Q: The target is a phage tail assembly chaperone from Pseudomonadota.

Target sequence: MTNVTITPSEQIIKAATKELVVDDALGRKITLRKPSPLANLDFAKAAGGSELNMLYLAEVAHLKFVCAIDGEPVPTPASEAQLRALYQRLGEEGNEAAQRGVAASFINVATSESELKNS

Starting antibody Fv: VH: QVQLVESGGGVVRPGRSLRLSCAASGFTFSEYDMNWVRQAPGKGLEWVAYILKSYMEEYYRDSVKGRFTISRDDSKNTLYLQMNSLRTEDTAVYYCARLDIRREGGRLTLHGLDVWGLGTTVTVSS VL: DIVMTQSPLSLSVTPGEPASISCRSSQSLVYLGDKNVLDWYLQKPGHSPQLLIYLGSERFSGVPDRFSGSGSGTEYTLKISRVEAEDVGVYYCMQGYRIKSTFGQGTKLEIK

This is the structural model for those sequences.
């Protein structure tokens, strides 16, 4: 029989493409999306790889979810320079808004993966 | 007031699984990063796993990566550790611990593992 | 991994006298030029660990001022100005500089 591969794969793809738009205090619209596995890898390397610093991660982890600002696409940072540039571009207002949006929309992704795995 | 209570420990044979739970109360659980730290009998403290608030990332010590899964359910104020393929060297008291990272004056400060649970004992033996 | 080395591993102190515990890290724990990301914990007999000092020198809430932390870079010290009976236990330093946190091997403090 077919083929649960269509159903589970489609569910994972759909979850990965969910987008959220938040407004920052400067009126910018920041679009957030769950990063792809490759974007996660690029981000981990950009943030320090195996030498990842605790406070640095706490400051920048939300950046991997940012995919657009005022409708203009933003690639996932792939270097520390790109991380710092995006962090600076967002500023206090943008970083706060992105952090709030990630917290509001992407909670319990591990629970959802667990449910898919356990079926 | 502020409290962490672990459960789910027990005695199991190698290769089996256990799931630990850590119930949080007295604080807004979703605002804190969480850790599991273990202590083998007569030994020192050993970090096991870390999960960021808002489930942005999970991290593991090398010796448990692929076997253990840290997770959280913020709606239930509960942290979990799923332990698969248990080995005798996993025998320990397991503590959950809250990491306090605060923004003060626009800067993040690390206030340490400020709340620890009482621990739950996992024994892996034949 | 960042290796944390404590000395001494065991310490026996007369009540009312000072105590000093050293912690060395295999690499610098300084973040952004001014933050020493090193904690000190006490585990009293039969209890879970408790935070004493964070960021090298900041006392956690409720910790008596006879406890003080100092140091920078790779070398850190915990001092107890006058040891009391309630200070008995095992002291651990921990680096929180990396996500992959590591503890020192512990220093057991006993009363003579």
């Amino acid at each position: 029989m077919t083929n649960v591969t269509i159903t589970p794969s489609e569910q994972i793809i759909k979850a990965a493409t969910k987008e959220l738009v938040v407004d920052d205090a400067l009126g910018r619209k920041i679009t957030l999306r769950k990063p792809s596995p490759l974007a996660n890898l690029d981000f981990a390397k950009a943030a320090g790889g195996s030498e990842l610093n605790m406070l640095y991660l706490a400051e920048v982890a939300h950046l991997k979810f940012v995919c657009a600002i005022d409708g203009e696409p933003v690639p996932t940072p792939a270097s520390e320079a790109q991380l710092r540039a995006l962090y600076q571009r967002l500023g206090e207002e943008g970083n706060e808004a992105a952090q709030r949006g990630v917290a509001a929309s992407f909670i319990n992704v591990a629970t959802s993966e667990s449910e898919l795995k356990n079926s | 007031q502020v409290q962490l209570v672990e459960s789910g420990g027990g005695v199991v044979r190698p290769g089996r699984s256990l799931r630990l739970s850590c119930a949080a109360s007295g604080f807004t659980f979703s605002e804190y990063d969480m850790n599991w730290v273990r202590q083998a009998p007569g030994k020192g403290l050993e970090w096991v796993a870390y999960i960021l608030k808002s489930y942005m990332e999970e991290y593991y010590r090398d010796s448990v990566k692929g076997r253990f899964t840290i997770s959280r359910d913020d709606s239930k104020n509960t942290l979990y550790l799923q332990m698969n393929s248990l080995r005798t060297e996993d025998t320990a008291v397991y503590y959950c611990a809250r990491l306090d990272i605060r923004r003060e004056g626009g800067r993040l400060t690390l206030h340490g593992l400020d709340v620890w649970g009482l621990g739950t004992t996992v024994t892996v033996s034949s | 991994d960042i290796v944390m080395t404590q000395s001494p591993l065991s310490l026996s102190v007369t009540p009312g006298e000072p105590a000093s515990i050293s912690c060395r890290s295999s690499q610098s724990l300084v973040y952004l030029g001014d933050k020493n990301v090193l904690d000190w914990y006490l585990q009293k007999p039969g209890h879970s660990p408790q935070l004493l000092i964070y960021l090298g020198s900041e006392r956690f809430s409720g910790v008596p001022d006879r406890f003080s932390g100092s140091g920078s870079g790779t070398e850190y010290t915990l001092k107890i100005s006058r040891v009391e009976a309630e200070d008995v236990g095992v002291y651990y330093c921990m680096q929180g500089y990396r996500i992959k946190s590591t503890f020192g091997q512990g220093t057991k403090l006993e009363i003579k």

A: Every structure and binding outcome here is predicted rather than measured.

Q: Numbering each chain sequentially, what does heavy p.Tyr55Asn do?

A: Predicted binding is essentially unchanged, so the starting design stays. In CDR-H2, the tyrosine lies against target Val109 and Ala110, whereas asparagine finds no lasting partner. The ring's contacts therefore seem dispensable.

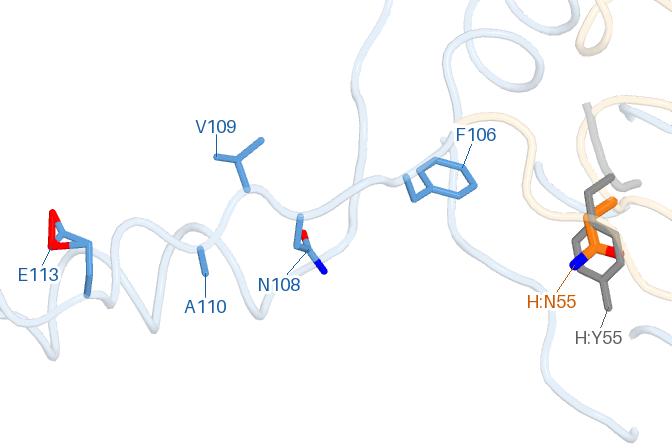
Heavy p.Tyr55Asn, with the old side chain gray, the new one orange, and target residues including Val109 and Ala110 blue. Only one of the repeated predictions is pictured each time, with dashes for its possible hydrogen bonds; the text goes by what most predictions agree on, which may be fewer bonds.

Q: What about light p.Tyr31Leu?

A: It is predicted to weaken binding greatly and is dropped. This CDR-L1 tyrosine rests against target Asn53, Leu55 and Tyr56 and hydrogen-bonds to the Tyr56 backbone. The variant cannot be placed reliably on the target. Leucine is hydrophobic too, but probably cannot replace the broad ring and its hydroxyl.

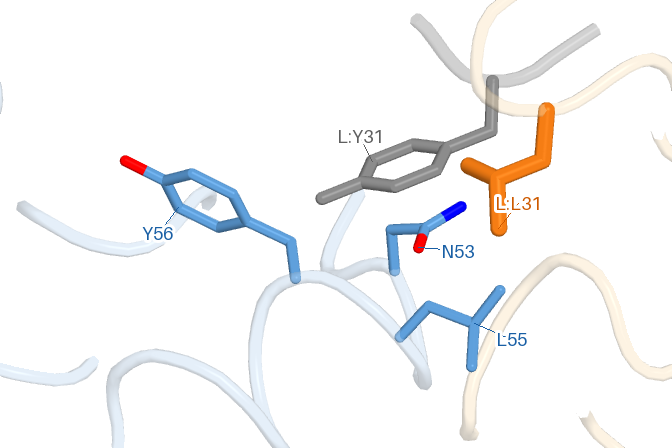
Light p.Tyr31Leu beside target Asn53, Leu55 and Tyr56.

Q: How does heavy p.Tyr59Ser + heavy p.Thr109Leu fare?

A: It is a poorer predicted binder and is not kept. Heavy Tyr59 in CDR-H2 covers target Leu52 and Leu57, while heavy Thr109 in CDR-H3 only grazes target Leu55. The variant's binding geometry is uncertain. A small, polar serine could leave Leu52 and Leu57 exposed, but the mutations' effects cannot be separated.

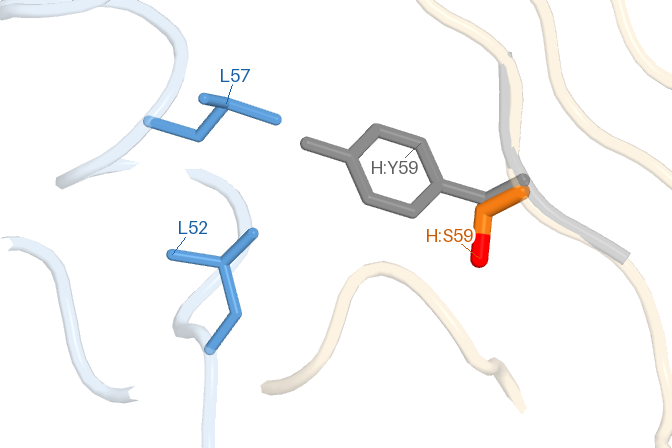
Heavy p.Tyr59Ser near target Leu52 and Leu57, with the variant overlaid on the earlier design's pose.

Q: And heavy p.Arg103Tyr + light p.Val37Gly?

A: Computed binding goes down sharply, so the start remains the best design so far. Heavy Arg103 in CDR-H3 forms a salt bridge with target Glu59, and light Val37 in CDR-L1 brushes target Leu55. No dependable arrangement emerges for the variant. Tyrosine removes the positive charge and glycine may loosen its loop; either could contribute.

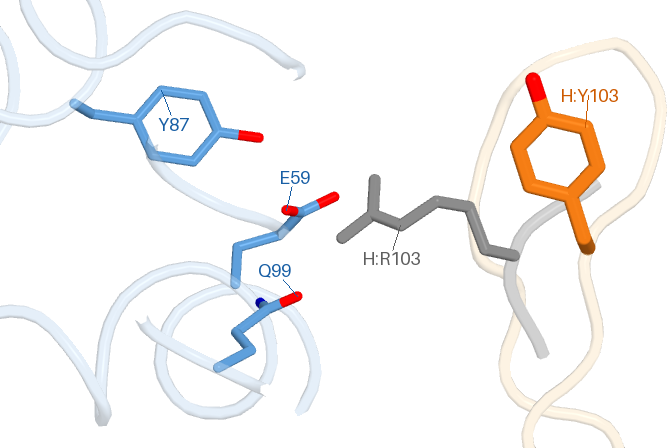
Heavy p.Arg103Tyr with target Glu59, Tyr87 and Gln99, superimposed on the earlier design's pose.

Q: What happens with light p.Ile99Val?

A: It brings a large predicted gain and becomes the best design so far. At this CDR-L3 position, both residues make a backbone-to-backbone hydrogen bond with target Leu52 and nestle against target Leu52, Met54 and Leu57. Nearby, light Tyr97 stops packing against target Asn53. Valine, shorter by a carbon, may fit more comfortably, but the contacts do not explain so large an effect.

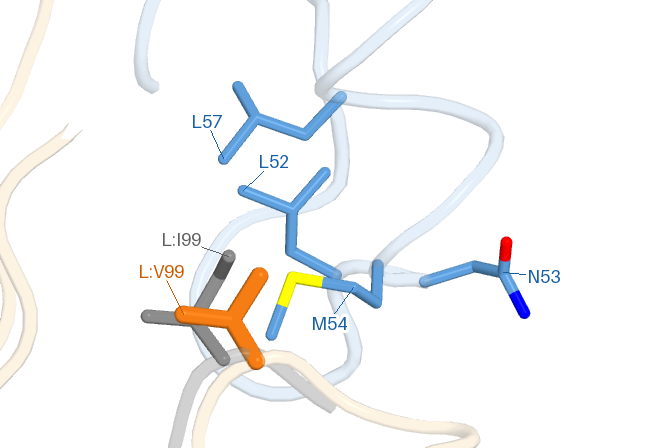
Light p.Ile99Val among target Leu52, Asn53, Met54 and Leu57.

Q: On that background, what does heavy p.Glu58Leu do?

A: Computed binding stays about level, and the mutation is left out. Neither residue engages the target steadily from this CDR-H2 position, which may be why exchanging a charge for a hydrophobic group matters little.

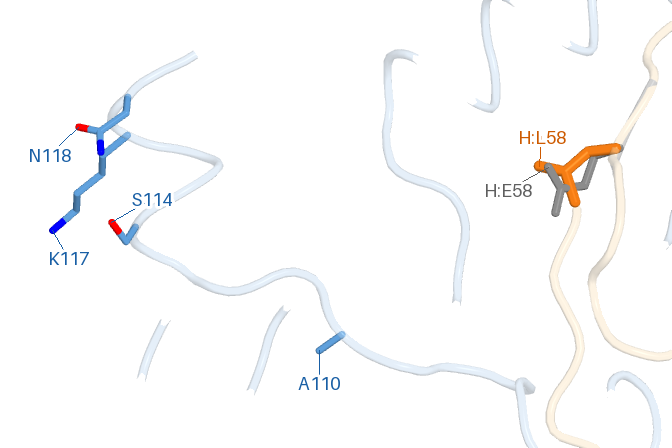
Heavy p.Glu58Leu with target Ala110, Ser114, Lys117 and Asn118.

Q: How about heavy p.Glu57Phe + light p.Tyr97Leu?

A: Predicted binding is reduced, so the pair is set aside. Heavy Glu57 in CDR-H2 contacts target Phe43 and forms a salt bridge with target Lys64. Phenylalanine gives these up for target Leu52 and Leu57, which heavy Tyr59 no longer covers, suggesting that the rings compete. Heavy Ser54 also loses target Val102.

In CDR-L3, light Leu97 keeps the backbone hydrogen bond to target Met54 but lacks the one to Asn53. Either mutation could be responsible.

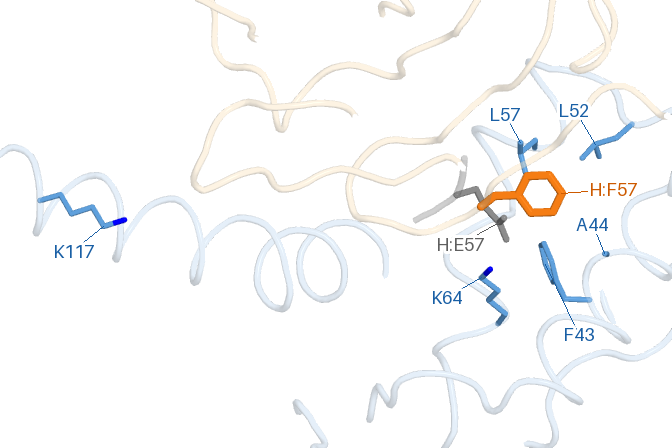
Heavy p.Glu57Phe near target Phe43, Leu52, Leu57 and Lys64.

Q: What comes of heavy p.Tyr55Ser + light p.Lys35Gln?

A: This variant is predicted to strengthen binding, and both mutations carry forward. Beforehand, heavy Tyr55 lies against target Phe106, Ile107 and Ala110 and hydrogen-bonds to the Ile107 backbone. Serine makes no stable contact, and heavy Ser54 loses its packing against target Val102. In CDR-L1, light Gln35 just reaches target Leu55, where lysine had no steady partner. These contacts do not account for the gain or show which mutation supplies it.

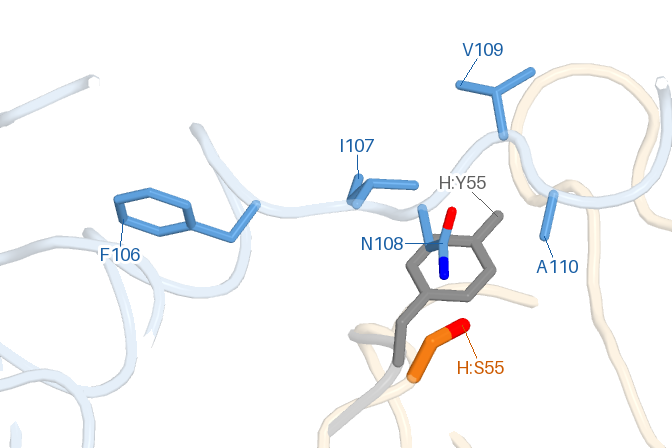
Heavy p.Tyr55Ser beside target Phe106, Ile107 and Ala110.

Q: And heavy p.Glu57Trp + light p.Val37Leu?

A: Predicted binding is about the same, so neither is adopted. Tryptophan gives up the salt bridge but spreads across target Phe43, Ala44, Leu52, Leu57 and Lys64. Light Leu37 presses on target Leu55, which valine only skimmed. Elsewhere, heavy Ile101 gains packing with target Leu55 and heavy Leu110 loses target Met54. The added nonpolar contact may offset the losses.

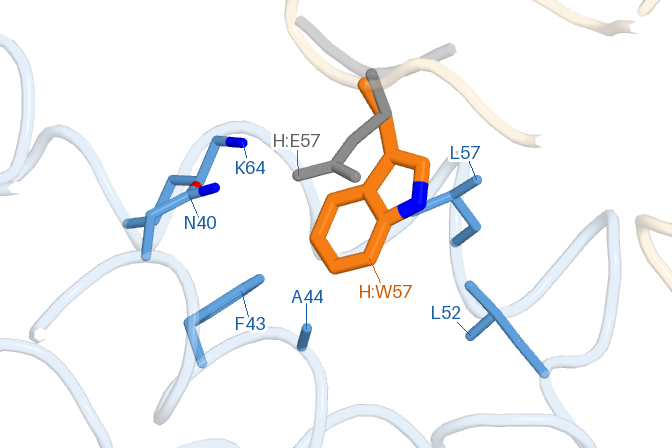
Heavy p.Glu57Trp with target Phe43, Ala44, Leu52, Leu57 and Lys64.

Q: What is the result of heavy p.Tyr59Ile + light p.Tyr31Phe?

A: It is a predicted loss, and both tyrosines stay. Heavy Ile59 scarcely reaches target Leu52, whereas tyrosine covered Leu52 and Leu57. Light Phe31 holds target Asn53 and Leu55 but loses Tyr56, and heavy Glu57 loses target Phe43. Together with the earlier variants, this suggests that tyrosine's reach suits both sites, though their shares of the loss are unknown.

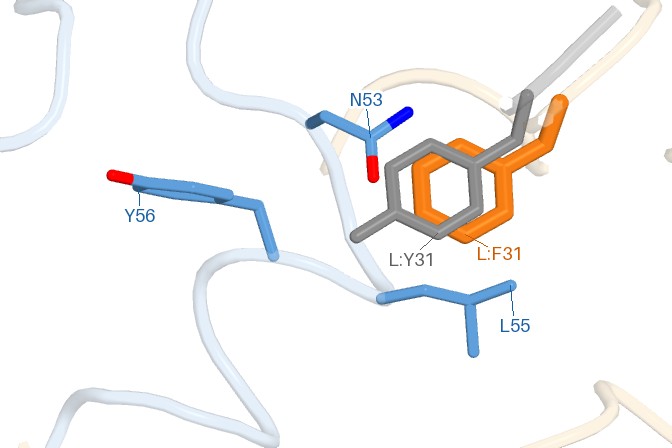
Light p.Tyr31Phe beside target Asn53, Leu55 and Tyr56.

Q: How does heavy p.Ile101Leu + light p.Gly96Ile compare?

A: Computed binding holds steady, and the best design so far stands. Before and after, heavy position 101 in CDR-H3 only brushes target Leu55 and Ala58, as light position 96 in CDR-L3 does target Met54. Neither the new branching nor the extra bulk appears to create firm contact.

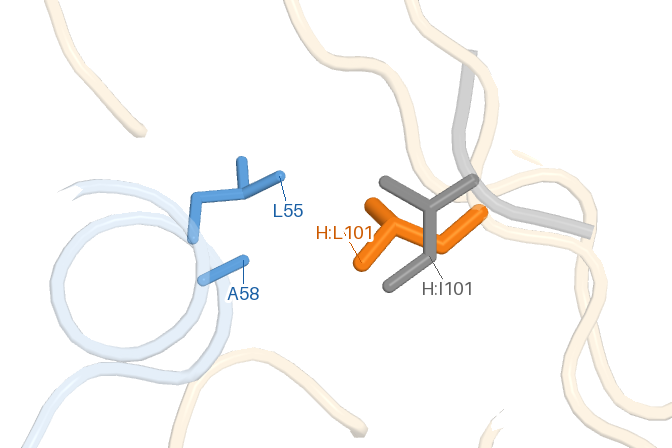
Heavy p.Ile101Leu near target Leu55 and Ala58.

Q: What about heavy p.Thr109Ile alone?

A: There is no clear predicted gain or loss, so threonine stays. Both side chains merely graze target Leu55, probably too lightly for greater hydrophobicity to help.

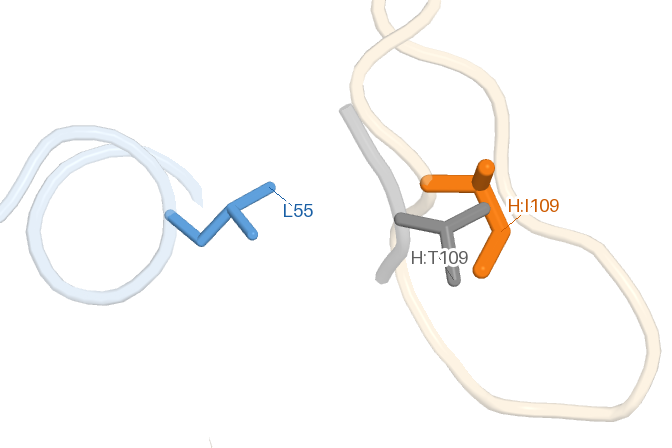
Heavy p.Thr109Ile beside target Leu55.

Q: What does heavy p.Ser54Tyr + light p.Arg98His do?

A: It gives a better predicted binder, and both mutations are kept. In CDR-H2, tyrosine turns serine's glancing contacts into packing against target Val102, Ala103 and Phe106, a nonpolar helical surface suited to a ring. In CDR-L3, histidine loses arginine's salt bridge to target Glu51 but still rests against it, and adds hydrogen bonds to the backbone of target Ser50 and Leu52. Either mutation, or both, could supply the gain.

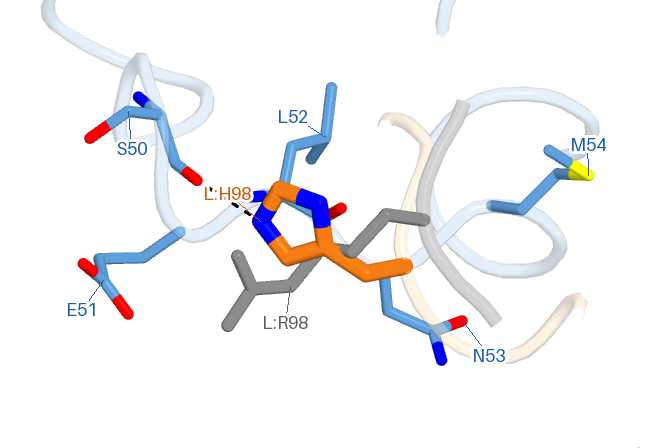
Light p.Arg98His with target Ser50, Glu51 and Leu52.

Q: And heavy p.Thr109Val + light p.Val99Met?

A: Computed binding goes down, so neither carries forward. Heavy Val109 still only skims target Leu55. Light Met99 retains the backbone hydrogen bond with target Leu52 and the packing against Leu52, Met54 and Leu57, so the contacts offer no explanation. Since isoleucine is tolerated at heavy 109, the longer methionine is the likelier cause, but that is an inference.

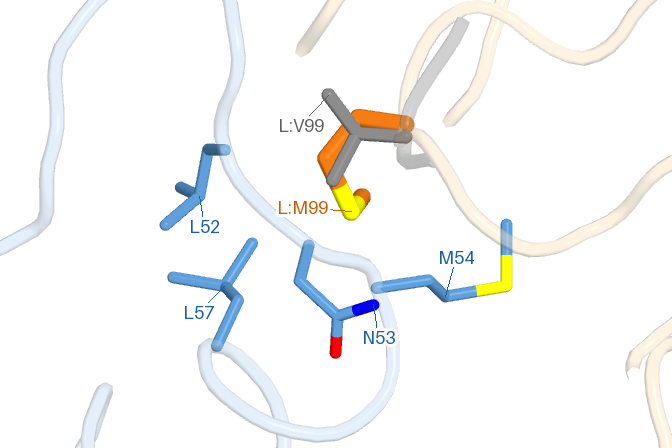
Light p.Val99Met among target Leu52, Asn53, Met54 and Leu57.

Q: Which design is best overall?

A: It carries heavy p.Ser54Tyr + heavy p.Tyr55Ser + light p.Lys35Gln + light p.Arg98His + light p.Ile99Val. It is a far better predicted binder than the start, with a confidently modelled interface.

Its sequence: VH: QVQLVESGGGVVRPGRSLRLSCAASGFTFSEYDMNWVRQAPGKGLEWVAYILKYSMEEYYRDSVKGRFTISRDDSKNTLYLQMNSLRTEDTAVYYCARLDIRREGGRLTLHGLDVWGLGTTVTVSS VL: DIVMTQSPLSLSVTPGEPASISCRSSQSLVYLGDQNVLDWYLQKPGHSPQLLIYLGSERFSGVPDRFSGSGSGTEYTLKISRVEAEDVGVYYCMQGYHVKSTFGQGTKLEIK

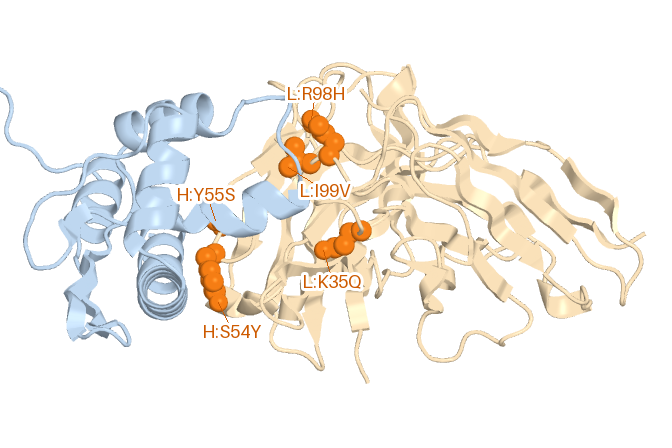
The whole final complex, with the target pale blue, the binder pale orange, and side chains that differ from the start as orange spheres.

Q: What does this target want from a binder?

A: The predictions favor hydrophobic cover for target Leu52, Met54, Leu55 and Leu57, with CDR-L3 hydrogen-bonding along target Ser50 to Met54. The clearest preferences are compact valine at light 99 and tyrosine at light 31. Heavy Tyr50, Leu52, Tyr59, Leu99 and Leu110 complete that cover, though among these only Tyr59 is varied.

Heavy Met56 and Tyr54 extend the nonpolar contact toward target Val102, with Tyr54 favored jointly with light His98. Heavy Arg103 and Glu57 supply charges opposite target Glu59 and Lys64, although broad packing may substitute for the latter bridge. Heavy 55 can be small and polar.

The predictions argue against leucine at light 31 and longer side chains at light 99. On the evidence of paired mutations only, they also disfavor shrinking heavy Tyr59 or removing the charge of heavy Arg103. Extra hydrophobicity at peripheral positions such as heavy 58 and 109 brings no predicted benefit.